# Side-chain swaps in a nanobody designed against UPF0250 protein M301_2609

The starting design is a 117-residue nanobody (VHH) that sits across a helix of UPF0250 protein M301_2609, from Pseudomonadota, with its CDR3 reaching the neighbouring strands and loop. All structures and binding outcomes here are computed predictions, not experimental measurements.

Target sequence: MADIEPHTAPPLIDFPTDFPIKVMGNTESQFPETVILLIQTIVPTFNPENIESRISSSGKYTSLTCTVRVESQVQLDDIYRLISAHPLVKFAL

Starting design: EVQLVESGGGLVQPGRSLTLSCAASGFTLSGAYSGWYRQAPGKQRELVAAIVDSLINYADSVKGRFTISRDNAKNSIYLQMNSLRPEDTALYYCAAYRYLGSNKFYWGQGTQVTVSS

The predicted pose of the binder on its target:
């Protein structure tokens, strides 16, 4: 299959690695609790204490940085797909 | 002051059942992430089952055998463990997480489950 991705793809990742996944949602929502559960669907050993959070200056949005030990690009892509599809998640980086 | 108090652990034969209970005080489980973790000697602590609202996740090794439930009126979660195997032997911890105000994870002291003939 021909690859049509842009040549500006990010650098190759050496696996396994501790990868910082950033997820954003509304501050008053249950998205933080939900994101933990979603990550653990793919990575059952994810330590939920590896989460940092920040609230936007307006207070409307919260970002979580979830540092996840990932074993492969397929696994990392699966995490992003699952998180990004959830209605409570505004976006994932 | 938050407390998570587990009960129901013990020594059982393979194939038998146990029910673990965790009662929370100073913390409302409704709307929180809550669940059960276990740690066997020489292994890292691993998720067994977790619940947020109606979403439930089980470790692959326990699917079909273990059932998590939450009783909001009693502010408690339970783990029904059926068809127990020697590899289920571990210290089982209740855990809960809420973002609001603290981004804080709470742990119980654990209850031992030993499955051996």

Numbering is sequential along each chain and follows no antibody scheme. Binder Y33, V52, L55, N57 and Y97 cover the helix face formed by target P32, E33, I36, L37, Q40 and T41. At one end, binder G31 and D53 hydrogen-bond to target Q30, and at the other, binder Y33 and Y37 do so to target Q40. Beside the helix, binder Y99 reaches target S53 and T62, while binder F105 rests on target P48 and E49.

## Variant 1: Y33->R

Binder Y33, in CDR1, lies against target E33, I36, L37 and Q40 and hydrogen-bonds to Q40. Swapping it for arginine is predicted to weaken binding greatly, and no reliable pose emerges. Arginine could in principle pair with target E33, but it probably cannot replace an aromatic ring over the nonpolar I36 and L37.

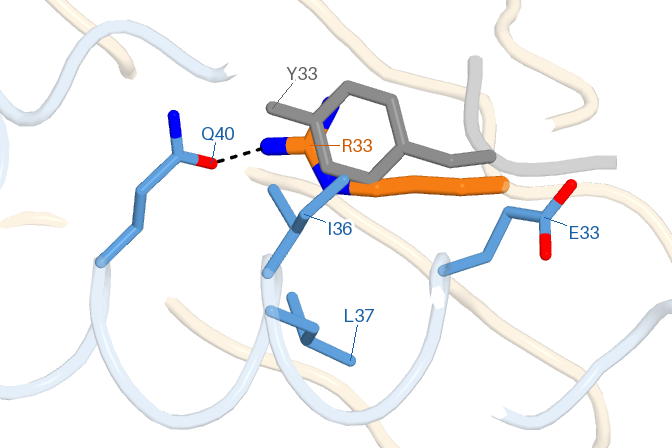
The Y33->R swap, with the old side chain in gray, the new one in orange and target E33, I36, L37 and Q40 in blue. Here and below, any dashes link polar atoms that lie close in one sampled model; the text goes by what most predictions agree on, which may be fewer bonds.

## Variant 2: D53->N

In CDR2, binder D53 forms a hydrogen bond with target Q30. Asparagine, its uncharged counterpart, is predicted to be strongly deleterious. The nanobody can no longer be placed with confidence. Since the two side chains are nearly the same shape, the charge or the second acceptor oxygen may be what matters.

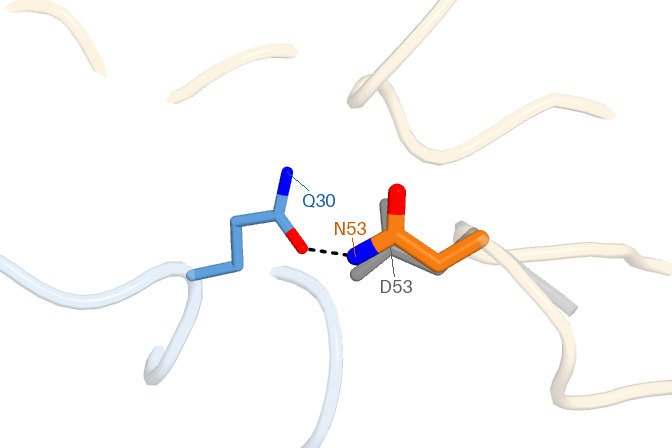
D53->N beside target Q30.

## Variant 3: Y99->D

Binder Y99, in CDR3, touches target P32, S53 and T62 and makes a backbone hydrogen bond to target E33. Aspartate is predicted to strengthen binding, and this variant becomes the working design.

D99 keeps the P32 contact and the backbone bond, gives up T62 and gains a hydrogen bond to target S53. Nearby, binder Y97 now reaches target I51, and binder N103 lies against target S53 and bonds to its backbone. The shorter side chain may let CDR3 settle against the strand, with polar contacts repaying the loss of the ring.

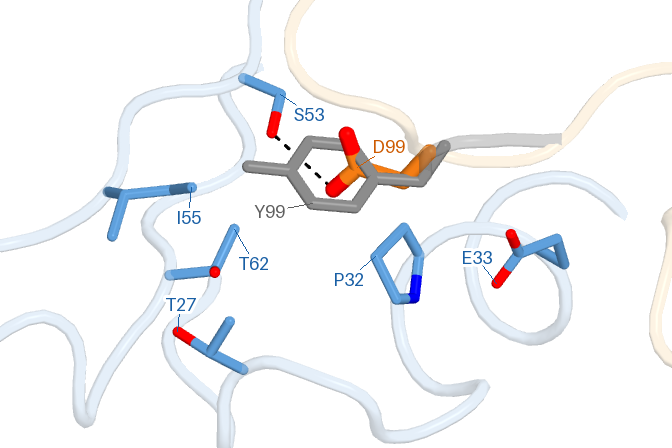
Y99->D among target T27, P32, E33, S53, I55 and T62.

## Variant 4: G31->A

Binder G31, in CDR1, hydrogen-bonds through its backbone to target Q30. Adding the methyl group of alanine is predicted to weaken binding sharply. The resulting pose is uncertain, but the loop may need a backbone conformation, or a close approach, that glycine allows.

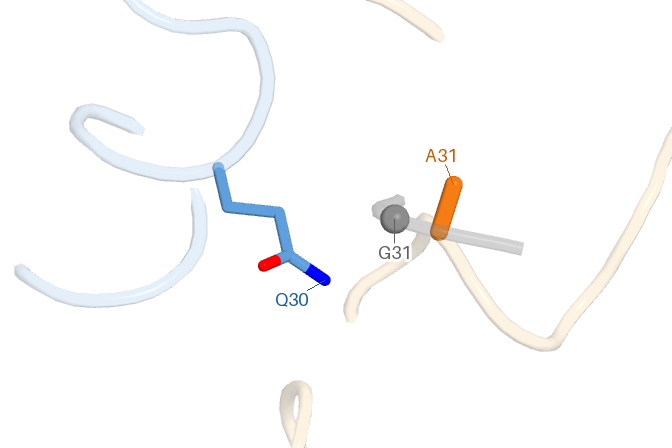
G31->A next to target Q30.

## Variant 5: G31->N

This swap puts a polar amide on binder G31, whose backbone bonds to target Q30. The predicted effect is highly deleterious, with no dependable placement on the target. Asparagine tolerates some glycine-like backbone angles, so its failure alongside alanine suggests that there may be little room for a side chain.

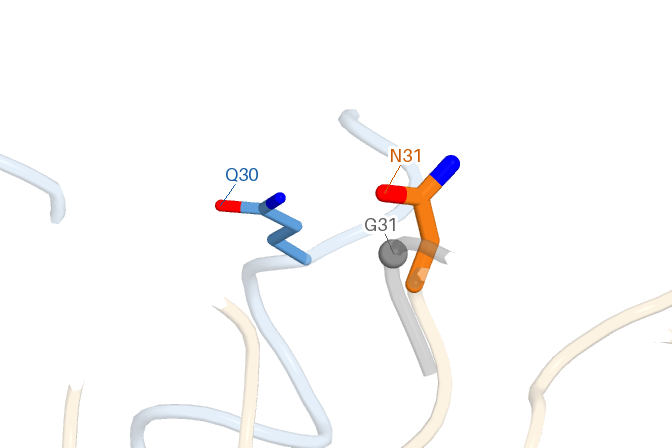
G31->N with target Q30.

## Variant 6: N103->I

In the working design, binder N103 of CDR3 contacts target E52 and S53 and hydrogen-bonds to the S53 backbone. Isoleucine is predicted to weaken binding substantially.

I103 touches target I51 and S53, but its side chain cannot make the hydrogen bond. Binder Y97 also trades target I51 for P32. The target's exposed backbone probably needs a polar partner more than extra nonpolar contact.

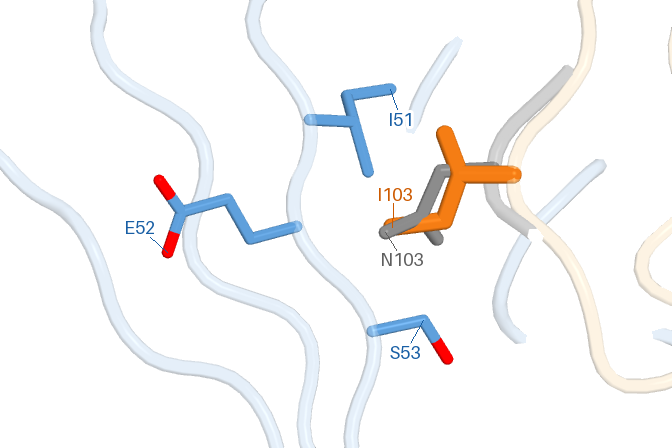
N103->I alongside target I51, E52 and S53.

## Variant 7: I51->L

The binder's own I51, in CDR2, only grazes target L37. Its isomer leucine is predicted to be severely deleterious and leaves the pose unresolved. So marginal a contact does not explain the result, though the altered branching might disturb the internal packing that supports CDR2.

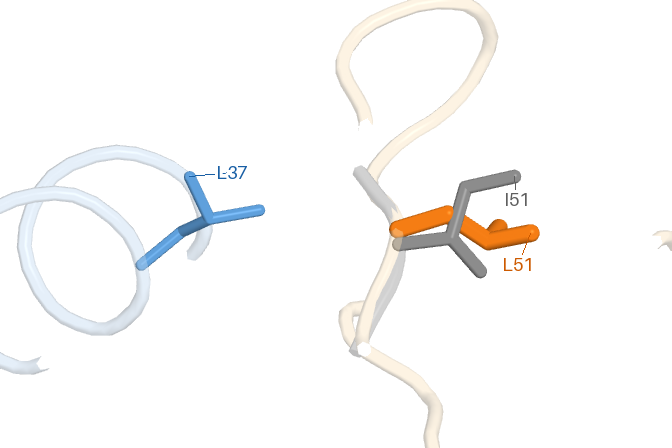
Binder I51->L near target L37.

## Variant 8: Y97->D

Binder Y97, in CDR3, spans target E33, I36 and I51. With aspartate here, binding is predicted to weaken greatly, and no trustworthy complex is obtained. The swap likely uncovers the two target isoleucines while bringing a negative charge close to target E33.

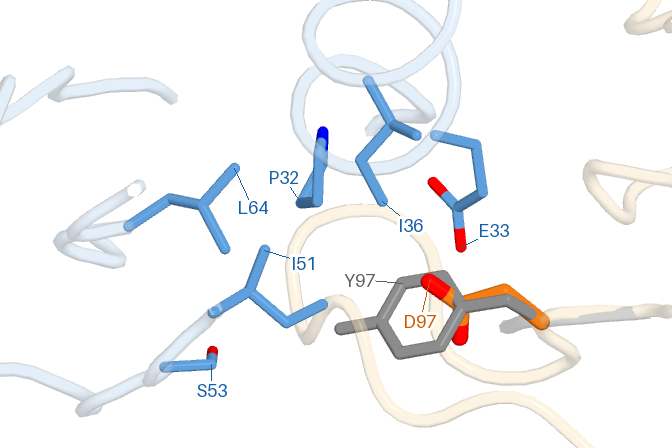
Y97->D laid onto the working design's pose, with target P32, E33, I36, I51, S53 and L64.

## Variant 9: N57->H

Binder N57, in CDR2, rests against L37 and T41 of the target helix. Histidine is predicted to be strongly deleterious. The model finds no convincing arrangement of the two chains. Histidine retains hydrogen-bonding groups, so the size or shape of its ring may be the difficulty.

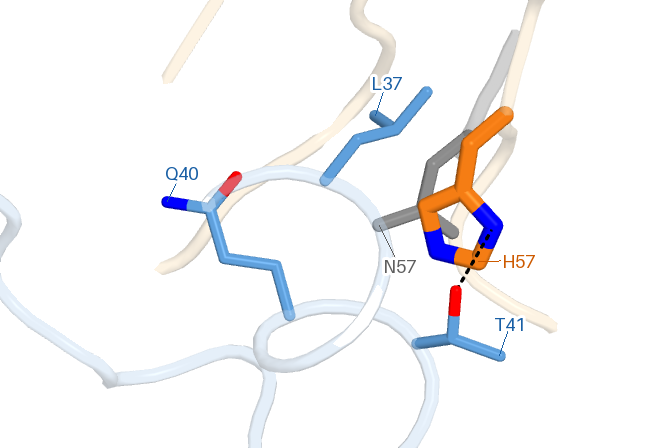
N57->H facing target L37, Q40 and T41.

## Variant 10: N103->Y

Tyrosine replaces binder N103, which sits against target E52 and S53 and bonds to the latter's backbone. A large weakening of binding is predicted.

Y103 makes no consistent contact with the target, and a new hydrogen bond from binder N57 to the backbone of target Q40 does not compensate. As with isoleucine, the likely cost is the loss of a compact amide that fits against the strand.

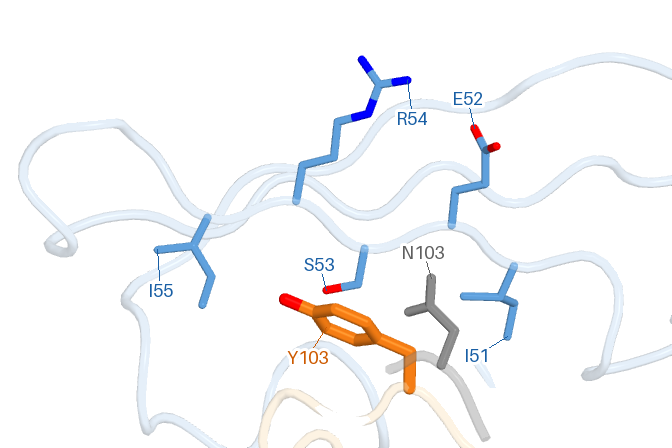
N103->Y with target I51, E52, S53, R54 and I55.

## Variant 11: N57->L

Binder N57, in contact with target L37 and T41, becomes leucine, which is similar in size but nonpolar. The swap is predicted to weaken binding markedly.

The nanobody shifts, and L57 meets target K22, M24 and L93 instead. Binder G31 loses its bond to target Q30, binder Y33 leaves target I36, and binder V52 leaves target E33. Leucine might seem a natural partner for target L37, but asparagine's polarity may help define the original orientation.

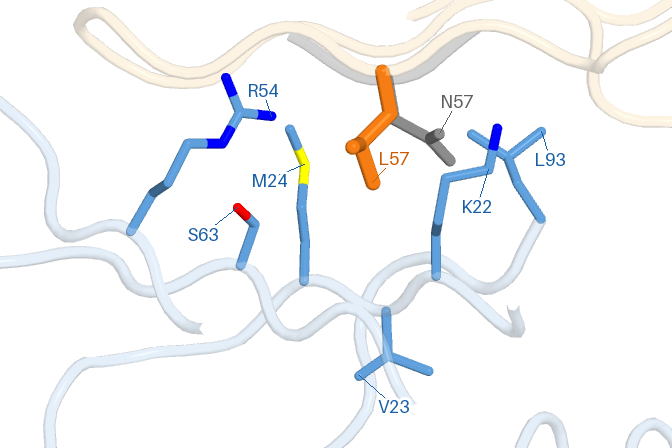
N57->L with the earlier binder laid onto the variant's pose, showing target K22, V23, M24, R54, S63 and L93.

## Variant 12: N57->P

Proline takes the place of binder N57 opposite target L37 and T41. It is predicted to be very deleterious, and the binding mode becomes uncertain. Besides removing the side-chain amide, proline restricts the backbone and lacks an NH donor, which could distort this end of CDR2.

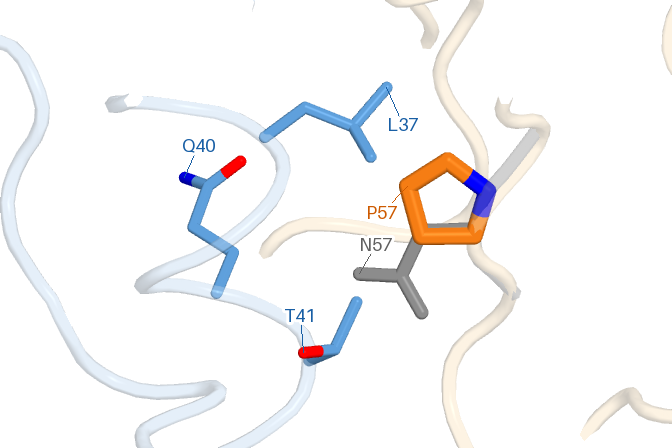
N57->P superimposed on the working design's pose, near target L37, Q40 and T41.

## Variant 13: D99->K

Binder D99 touches target P32, hydrogen-bonds to target S53 and makes a backbone bond to target E33. Reversing its charge with lysine is predicted to weaken binding greatly.

K99 retains the P32 contact and the backbone bond but loses the bond to S53. Binder Y97 parts from target I51, and binder N103 loses both its packing and its hydrogen bond at target S53. Lysine appears to give up the contacts that came with aspartate without supplying a ring's packing in return.

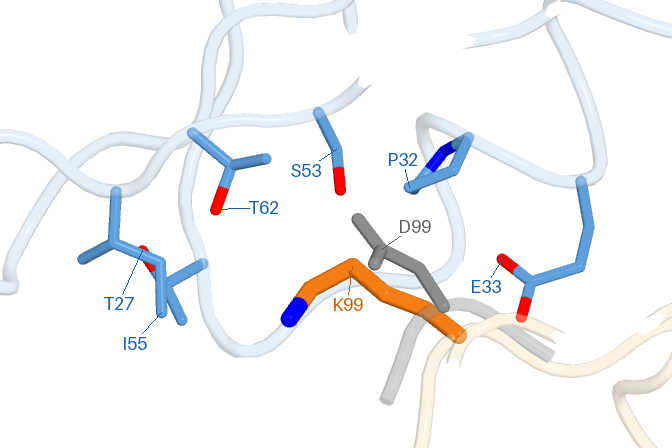
D99->K among target T27, P32, E33, S53, I55 and T62.

## Variant 14: N57->Y

Here binder N57, which meets target L37 and T41, is swapped for tyrosine. The prediction is a strongly deleterious change, without a well-defined pose. A ring could in principle cover more of the helix, but this position may lack the space for one.

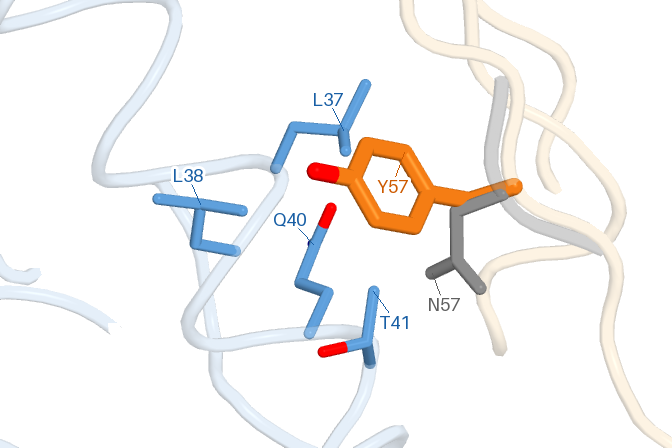
N57->Y overlaid on the working design's pose, with target L37, L38, Q40 and T41.

## Variant 15: R98->N

Binder R98, in CDR3, makes only glancing contact with target E33. Binding is predicted to weaken sharply with asparagine, and the nanobody has no reliable placement. Direct contacts do not account for this. Arginine may offer longer-range attraction to the acidic E33 or help shape CDR3.

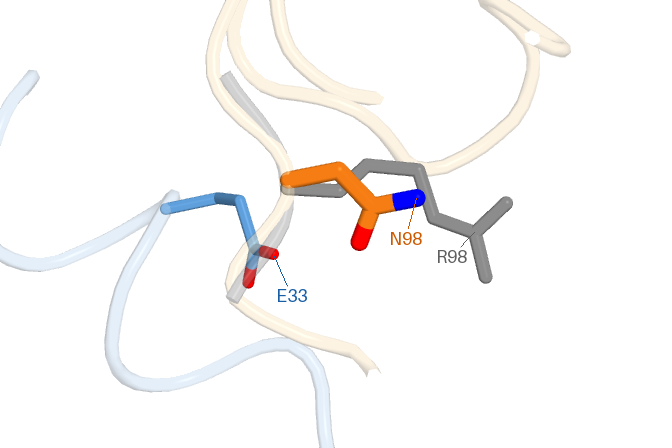
R98->N laid onto the working design's pose, beside target E33.

## Variant 16: N57->W

Tryptophan, the largest side chain, replaces binder N57 against target L37 and T41. This swap is predicted to be highly deleterious and yields no credible pose. Crowding is plausible, although the leucine and proline results suggest that the site depends on asparagine's polarity and shape as well as its size.

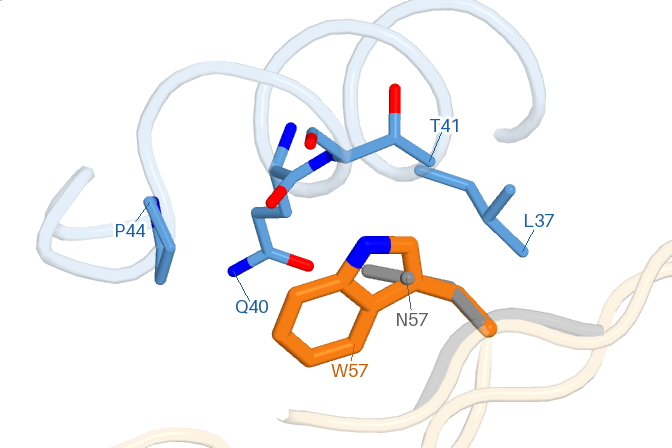
N57->W superimposed on the working design's pose, with target L37, Q40, T41 and P44.

## Variant 17: D99->F

Phenylalanine replaces binder D99, which contacts target P32 and bonds to target S53 and, through its backbone, to target E33. The swap is predicted to be beneficial, and the variant becomes the working design.

F99 keeps the backbone bond and nestles against target P32, S53, T62 and L64. The side-chain bond to S53 disappears, as do the contacts of binder Y97 with target I51 and binder N103 with target S53. Lysine incurs the same losses, so the broader packing probably makes the difference. Lacking the original tyrosine's hydroxyl, the ring may fit more easily against the nonpolar L64.

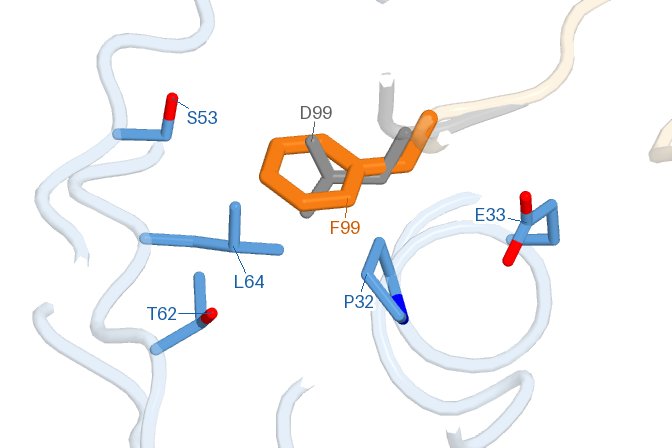
D99->F among target P32, E33, S53, T62 and L64.

## The final design and what the target wants

The best design is variant 17, which differs from the start only by Y99->F, phenylalanine having superseded the intermediate aspartate. This net swap is predicted to strengthen binding greatly, and the interface is modelled with confidence.

Final design: EVQLVESGGGLVQPGRSLTLSCAASGFTLSGAYSGWYRQAPGKQRELVAAIVDSLINYADSVKGRFTISRDNAKNSIYLQMNSLRPEDTALYYCAAYRFLGSNKFYWGQGTQVTVSS

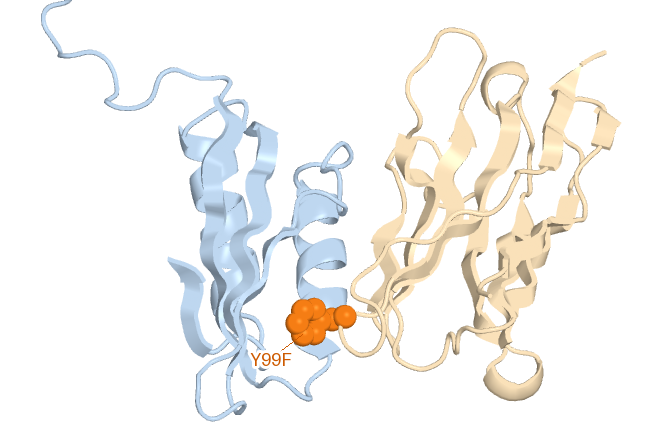
The final complex, with the target in pale blue, the binder in pale orange and the Y99->F side chain as orange spheres.

The predictions favor aromatic cover of the target helix, with binder Y33 over target I36 and L37 and binder Y97 over target E33 and I36. The charged replacement tried at each position is strongly disfavored. Binder V52 and L55 add nonpolar contact with target L37, binder Y37 and L47 engage target Q40, and binder F105 covers target P48 and E49, although no swap tests these five positions.

At binder position 99, the predictions most favor a nonpolar aromatic ring that reaches target P32, S53, T62 and L64. Aspartate, bonded to target S53, is a lesser alternative, and lysine is best avoided.

Elsewhere they favor small polar amides, with binder N57 preferred to rings, leucine or proline, and binder N103 to isoleucine or tyrosine. They also favor keeping binder G31, I51, D53 and R98. These four and N103 are tested only before F99 is introduced and are not among the final design's main contacts, but their sensitivity cautions against assuming that a lightly engaged residue is free to change.